# Antibody substitutions against an archaeal sulfur carrier subunit

An arginine on a helix sits in the middle of the site this antibody Fv is modelled to cover. The target is the molybdopterin synthase sulfur carrier subunit from a Thermoprotei archaeon. Every structure here is predicted, and every binding outcome is computed from those structures rather than measured.

Target sequence: MILKLVFVGGLRRVFGGGIEIKLGKKMKLRDLIEVLVKKNHRLAEVLDTNGPKPGYLLFINDVDYQVLSGMDTEIDDDDVLTLVPVNHGG

Starting Fv: VH: EVKLEESGGGLVQPGGSMKLSCVASGFTHPPLSSNWVRQSPEKGLEWVAEIFTNPFEQGTHYAESVKGRFTISRDDSKSSVYLQMNNLRPEDTGIYYCTRIDDSNEDYWGQGTLVTVSA VL: DIVLTQSPASLAVSLGQRATISCRASESLNDDGLTYLNWFQQKPGQPPKLLIYSASKLDSGVPARFSGSGSGTDFSLNIHPMEEDDIAMYFCQQFVKYPVTFGGGTKLEIK

Predicted starting complex, target first:
């Protein structure tokens, strides 16, 4: 039971397609982003505590996080987050 | 404390074969990818091969100059990456570095092992 | 293949002055909001060491006298003030496309 953060397009060359993290507890998306950036400093280039930076979309289990509870969306192990560049072709 | 150690270099005749090893020690983060990069006076730094090593990305990539002759591989139980080099040519001469990018995106290089291909 | 052209090939700088090294790419190194340009330092007898990633971000433990700038195809590495410890070869590298390629290097010396 592991949280997955999946990358699309050119982001795969930087982050190797994805990151796995064992959370051990539910946490809000805003708190998860702090955990992720501490684990991998380069994630600060695409994420911050206000969400994905301009130019990226963030999906949680294939649903845009803003349709859920935004930055207050609860994340748990087994969730799949996907980060997608807005200008990504295909 | 963390390090990559290459071994297996030496003198070999053209057309010969050689296998390089790279042993990782002291790492607490799993790798995302490992690479071989070589350096010579004539060509400078030249990327040779990459192997992805994480659950999201699998596969290998090679420089055109070595495709079909070189094979990158890994053995996770030995924390090792290998480069099998066949049909060696004088232009393959150089210092071969093992490199790693781990899952925190930290970049590491070994000290290198010299490969000399000469009659 | 993306060709990286470094200039100058050799540079001598007085202690305390500014060293500037250029890297020009044959194609844009930007993709999906990121810049795929690294700078490496190689001191005599040592392997290359990462200094700068994403064109301008300092790697952990790199002194603030190093800085990088540029985007697209034109990039610079600056060292100010120049110190004796900075005598080295400097290489740019791109990994936006395979094959990964390096610049030809710049030898930095004390004048």
């Amino acid at each position: 039971m592991i949280l997955k953060l999946v990358f699309v397009g050119g982001l795969r060359r930087v982050f190797g397609g994805g990151i796995e993290i064992k959370l051990g507890k539910k946490m809000k998306l805003r708190d998860l982003i702090e955990v992720l950036v501490k684990k991998n400093h380069r994630l600060a280039e695409v994420l911050d505590t206000n969400g994905p930076k301009p130019g990226y979309l963030l999906f949680i289990n294939d649903v845009d996080y803003q349709v859920l509870s935004g930055m207050d969306t609860e994340i748990d192990d087994d969730d799949v987050l996907t980060l997608v560049p807005v200008n990504h072709g295909g | 404390e963390v390090k990559l150690e290459e071994s297996g270099g030496g003198l070999v005749q053209p057309g010969g074969s050689m296998k390089l090893s790279c042993v990782a020690s002291g790492f607490t983060h799993p790798p995302l990818s490992s690479n071989w990069v070589r350096q010579s006076p004539e060509k400078g730094l030249e990327w040779v091969a990459e192997i992805f090593t994480n659950p999201f990305e699998q596969g290998t990539h090679y420089a055109e100059s070595v495709k079909g002759r070189f094979t990158i591989s890994r053995d996770d139980s030995k924390s090792s990456v290998y480069l099998q080099m066949n049909n060696l040519r004088p232009e393959d001469t150089g210092i071969y570095y093992c490199t790693r990018i781990d899952d925190s995106n930290e970049d590491y290089w070994g000290q290198g092992t010299l490969v000399t291909v000469s009659a | 293949d993306i060709v990286l052209t470094q200039s100058p090939a050799s540079l001598a700088v007085s202690l305390g002055q500014r060293a500037t090294i250029s890297c020009r790419a044959s194609e844009s190194l930007n993709d999906d909001g990121l810049t795929y340009l690294n700078w490496f330092q190689q001191k005599p007898g040592q392997p290359p060491k990462l200094l700068i990633y994403s064109a301008s971000k300092l790697d952990s433990g790199v002194p603030a006298r190093f800085s990088g700038s540029g985007s697209g195809t034109d990039f610079s590495l600056n060292i100010h003030p120049m110190e004796e410890d900075d005598i080295a070869m400097y290489f740019c590298q791109q990994f936006v496309k395979y094959p990964v390629t390096f610049g030809g290097g710049t030898k930095l010396e004390i004048k």

Numbering runs sequentially along each chain. Antibody residues are labelled heavy or light, and unlabelled residues are the target's.

The central arginine is Arg13, which, with Val14, lies against light Tyr36 and Phe95. Heavy CDR2 reaches Arg12 and the strand from Gly18 to Glu20, while heavy CDR3 meets Lys39, Asn40 and Arg42. Each variant is built from and compared with the template, the best design so far.

## Heavy S104P, light Y36F+S54Y

Following these substitutions, predicted binding is greatly reduced. No reliable pose emerges, so only the old contacts offer clues. Light Tyr36 and Ser54 lose hydroxyls that bond to the Gly10 backbone and to Arg42 and Glu45, respectively, while proline may constrain heavy CDR3. Any of these could contribute.

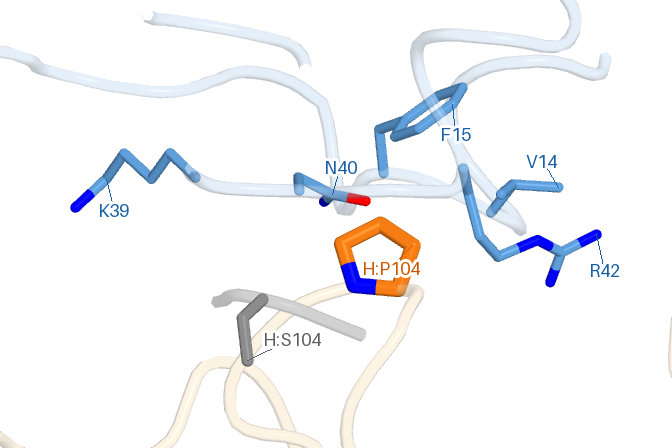
Heavy S104P overlaid on the template's pose near Lys39 and Asn40, with the old side chain gray, the new one orange and target residues blue. Dashes in these pictures mark polar contacts in a single prediction; the text goes by what most predictions agree on, which may be fewer bonds.

## Heavy E57D+D103E+N105T

Binding-wise, this variant is predicted to be impaired. Heavy Asp57 keeps the salt bridge to Arg12, but the longer heavy Glu103 gives up the one to Lys39 and touches Ile19. Heavy Thr105 trades a hydrogen bond to the Val14 backbone for one to Asn40. The lost bridge is a plausible cost, suggesting that an acid's reach matters as well as its charge.

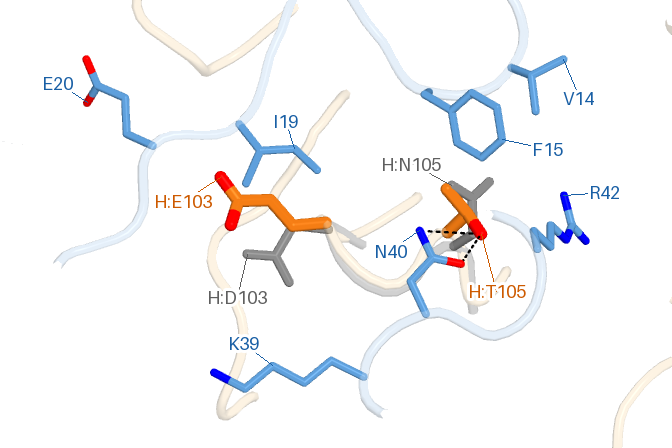
Heavy N105T and D103E with Val14, Ile19, Lys39 and Asn40.

## Heavy L32I+S33F+P55K

Taken together, these substitutions appear to favor binding in the model. Heavy Ile32 keeps leucine's contact with Phe15. Heavy Phe33 reaches Arg13 and Val14, where serine had no lasting contact, and heavy Lys55 forms a salt bridge with Glu20, which proline only grazed. Added packing and charge pairing could both help. This variant becomes the template.

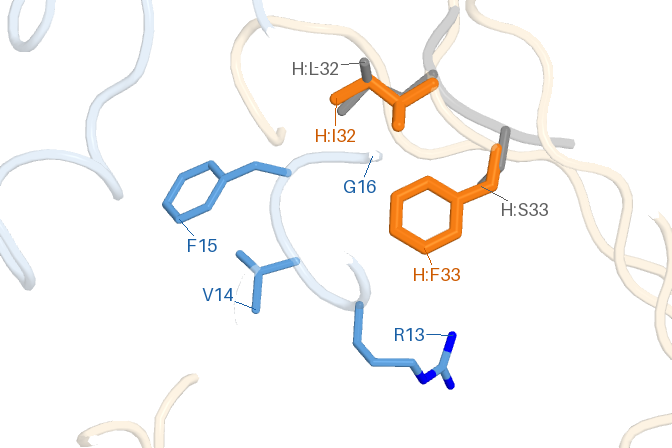
Heavy L32I and S33F beside Arg13, Val14 and Phe15.

## Heavy F52L, light Y53R+F95Q

This variant is classed as strongly affinity-reducing by prediction. It cannot be placed confidently on the target. In the template, heavy Phe52 has no stable contact, light Tyr53 lies against His41, Arg42 and Glu45, and light Phe95 covers Arg13 and Val14. Losing those two light-chain rings, and putting a positive charge near Arg42, may explain the drop.

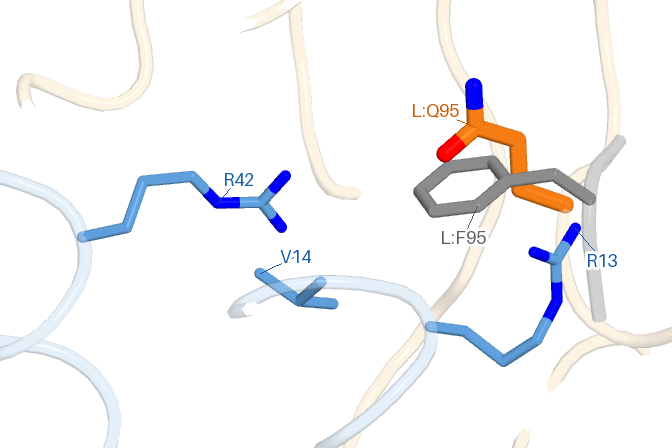
Light F95Q overlaid on the template's pose with Arg13, Val14 and Arg42.

## Light S54G+Y98R

Following S54G+Y98R, modelled binding falls sharply. Again there is no dependable pose. Glycine cannot make light Ser54's side-chain hydrogen bonds to Arg42 and Glu45. Light Tyr98 both touches and hydrogen-bonds to Arg13, which might repel an arginine in its place.

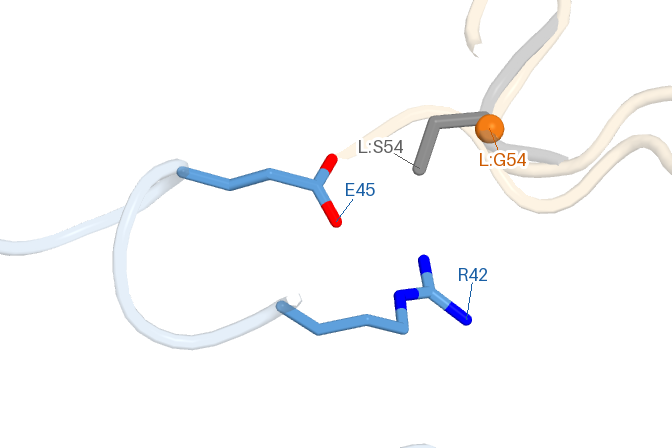
Light S54G overlaid on the template's pose with Arg42 and Glu45.

## Heavy N105T, light Y98E

In predicted binding, this variant is severely impaired. Heavy Thr105 again exchanges the Val14 backbone bond for one to Asn40. Light Glu98 might seem a natural partner for Arg13, yet it makes no sustained contact. Neither charge tried there appears to replace tyrosine, though both came with another substitution.

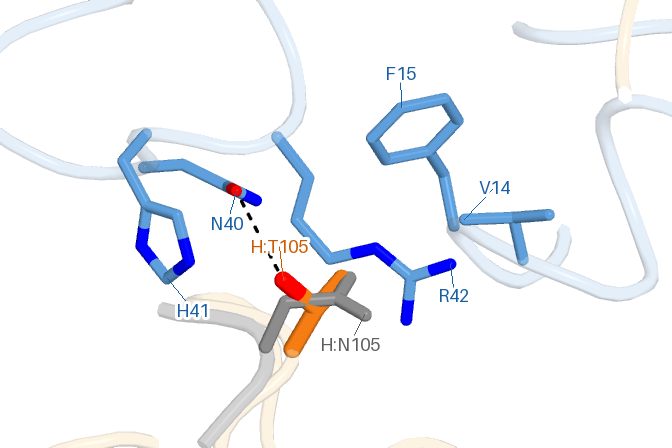
Heavy N105T among Val14, Phe15, Asn40 and Arg42.

## Heavy I32K+N105S, light G33R

As a set, these substitutions appear to strongly disfavor modelled binding. Heavy Lys32 leaves Phe15 for Gly17 and Glu20, while heavy Ser105 keeps the Val14 bond and adds one to Asn40. Light Arg33 loses glycine's backbone bond to Tyr56 and approaches the like-charged Lys53. The pose shifts and light Asp32 releases Gly10, so the long, charged side chains may be displacing the loops.

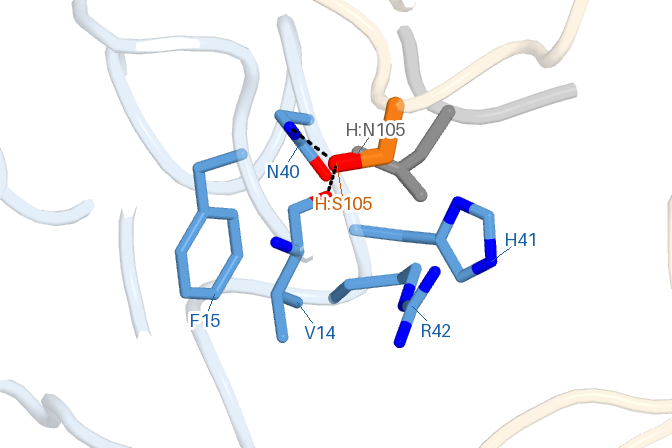
Heavy N105S with Val14, Asn40 and Arg42.

## Heavy H29D, light Y36F

The prediction classes this pair as affinity-enhancing. Heavy Asp29, like the histidine before it, has no persistent contact. Light Phe36 loses the hydrogen bond to Gly10 but rests against Gly10, Arg13 and Val14, and light Asp32 gains contact with His88. The contacts do not clearly explain the gain, but the hydroxyl seems dispensable, pointing to heavy S104P or light S54Y in the first variant's decline. This becomes the template.

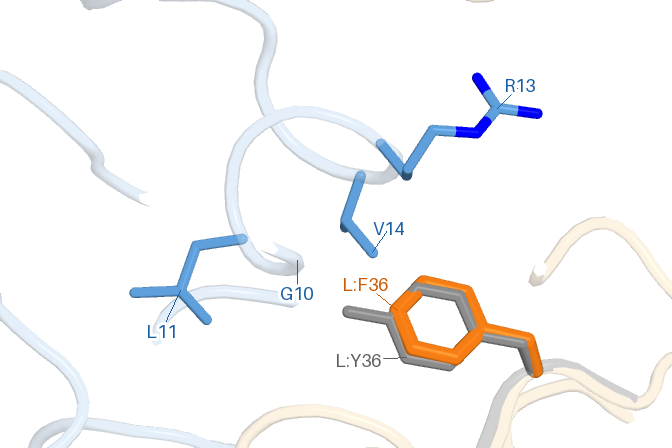
Light Y36F against Gly10, Arg13 and Val14.

## Heavy N105S, light L29V+V100I

Following these substitutions, expected binding is essentially unaltered. Heavy Ser105 holds Asn40 and Arg42 but loses asparagine's bond to Val14, while heavy Asp29 gains a salt bridge with Lys39. Light position 29 still has no stable contact, and light position 100 still only brushes Arg13. The template stays.

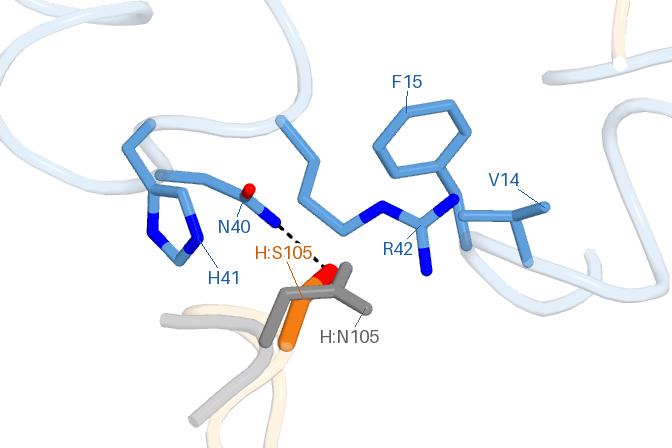
Heavy N105S beside Val14, Asn40 and Arg42.

## Heavy N105S, light L29V

Binding-wise, this variant is predicted to be about unchanged. Heavy Ser105 behaves as before, and light Val29 again contributes no contact. Omitting light V100I makes little difference, and the Val14 bond from heavy position 105 appears expendable. Neither substitution is kept.

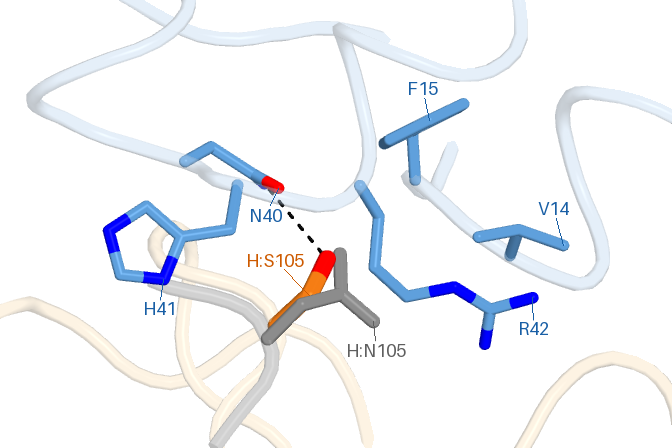
Heavy N105S with Val14, Phe15, Asn40, His41 and Arg42.

## Heavy P31I+F52K+N105S

Together, these substitutions appear to favor predicted binding. Heavy Ser105 repeats its contacts from the two neutral variants, so the gain probably involves the other substitutions. Their own contacts do not explain it: heavy Ile31 makes none, and heavy Lys52 brings a like charge near Arg13. The benefit may be indirect, since heavy Ser104 now hydrogen-bonds to Lys39 and heavy Asp29 bridges to it. This becomes the template.

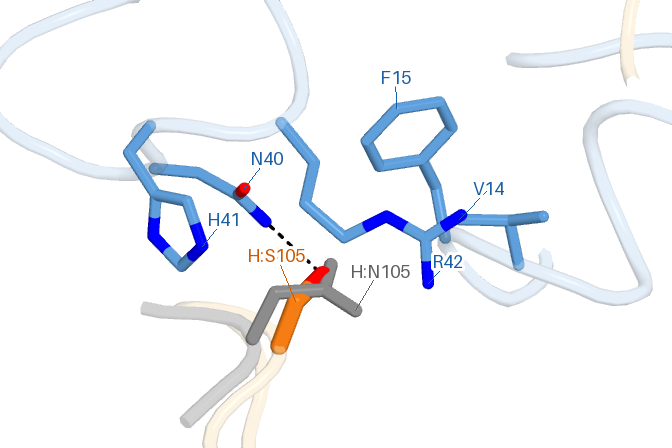
Heavy N105S near Asn40, His41 and Arg42.

## Heavy S105P, light F36H+F95W

The computed classification here is strongly affinity-reducing. Heavy Pro105 cannot keep serine's hydrogen bond to Asn40, and light His36 retains Val14 but loses Gly10 and Arg13. Light Trp95 preserves phenylalanine's contacts. Heavy CDR1 also lets go of Arg13, Phe15 and Lys39, suggesting a disturbance beyond the substituted positions.

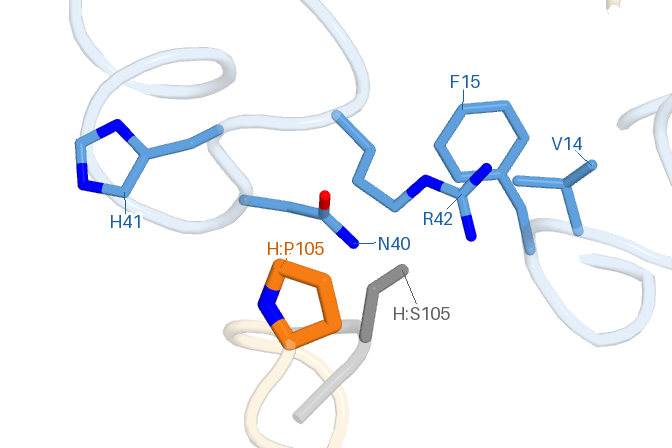
Heavy S105P with Asn40 and Arg42.

## Heavy E57D, light D31E+F36L

Following these substitutions, computed binding is largely unaltered. Heavy Asp57 keeps the Arg12 salt bridge but loses the bond to the Gly17 backbone. Light Leu36 retains only Arg13, while the longer light Glu31 makes fuller contact with Gly10. Gains and losses may offset each other, and the template stays.

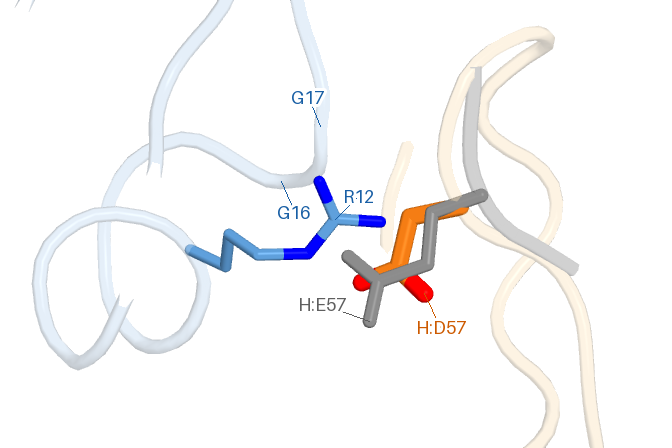
Heavy E57D with Arg12, Gly16 and Gly17.

## Heavy F56L, light G33P+L34G

For binding, this variant is predicted to be badly impaired. Heavy Phe56 spans Lys4, Val6 and Gly17 through Glu20, whereas leucine reaches only Gly17 and Gly18. Light Gly34 abandons Leu11, Val14 and Glu45. Light Pro33 picks up the first two but loses the backbone bond to Tyr56. Shrinking two well-packed side chains is a likely cost, and the heavy Lys55 bridge to Glu20 goes too.

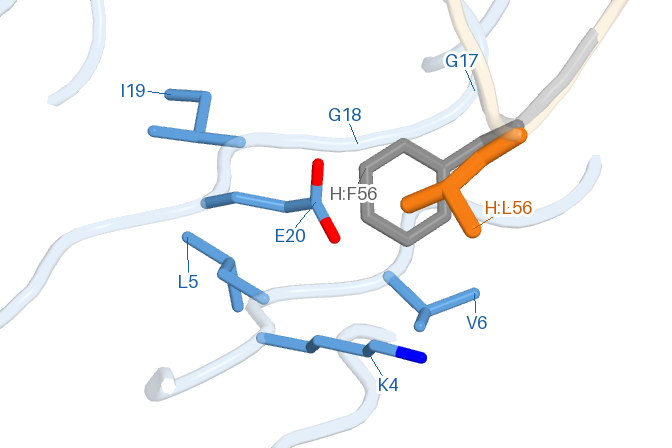
Heavy F56L against Lys4, Val6 and Gly17 through Glu20.

## Light F36W+S54E

Taken as a pair, these substitutions appear to strongly disfavor binding in the model. Light Trp36 loses Arg13 despite its larger ring, and light Leu34 slips off Leu11 and Val14. Light Glu54 replaces serine's hydrogen bonds with a negative charge beside Glu45. Crowding and repulsion are both plausible causes.

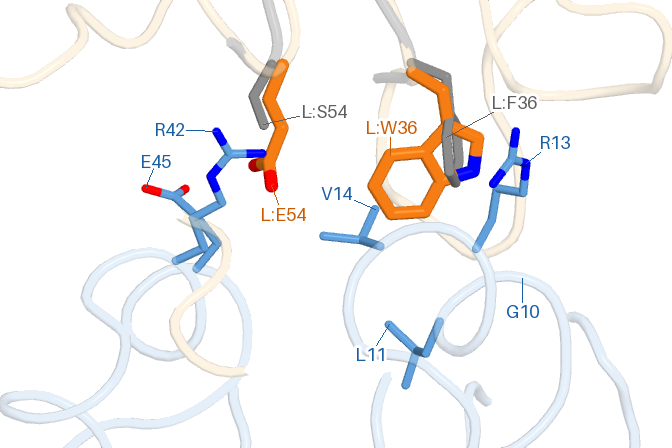
Light F36W and S54E with Gly10, Arg13, Val14, Arg42 and Glu45.

## The final design

The best design carries heavy H29D+P31I+L32I+S33F+F52K+P55K+N105S and light Y36F. It is predicted to bind far better than the starting Fv, with a confidently modelled interface.

Final Fv: VH: EVKLEESGGGLVQPGGSMKLSCVASGFTDPIIFSNWVRQSPEKGLEWVAEIKTNKFEQGTHYAESVKGRFTISRDDSKSSVYLQMNNLRPEDTGIYYCTRIDDSSEDYWGQGTLVTVSA VL: DIVLTQSPASLAVSLGQRATISCRASESLNDDGLTFLNWFQQKPGQPPKLLIYSASKLDSGVPARFSGSGSGTDFSLNIHPMEEDDIAMYFCQQFVKYPVTFGGGTKLEIK

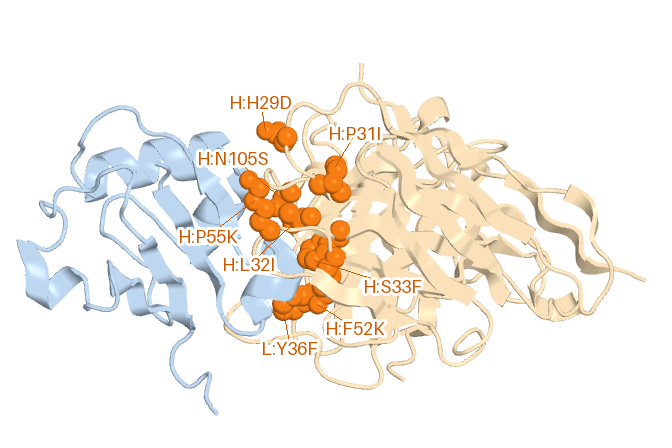
The final complex, with the target pale blue, the antibody pale orange and side chains that differ from the start as orange spheres.

## What this target wants

The predictions favor aromatic rings around Arg13 and Val14: phenylalanine at heavy 33, light 36 and light 95, and tyrosine at light 98. They also favor heavy Phe56 across the strands, heavy Ile32 on Phe15, light Leu34 against Leu11 and Val14, and light Tyr53 beside Arg42.

Around this core, the favored design pairs charges: heavy Lys55 with Glu20, heavy Glu50 with Arg13, an acid at heavy 57 with Arg12, and aspartates at heavy 29 and 103 with Lys39. Small side chains suit the remaining contacts, with serine at light 54 for Arg42 and Glu45, serines at heavy 104 and 105 for Lys39 and Asn40, and glycine at light 33 beside Tyr56.

The predictions argue against replacing light Ser54, putting a charge at light 98, using histidine or tryptophan at light 36, shrinking heavy Phe56 or light Leu34, and placing proline at heavy 104 or 105. Because these substitutions all came in combinations, each individual preference remains an inference.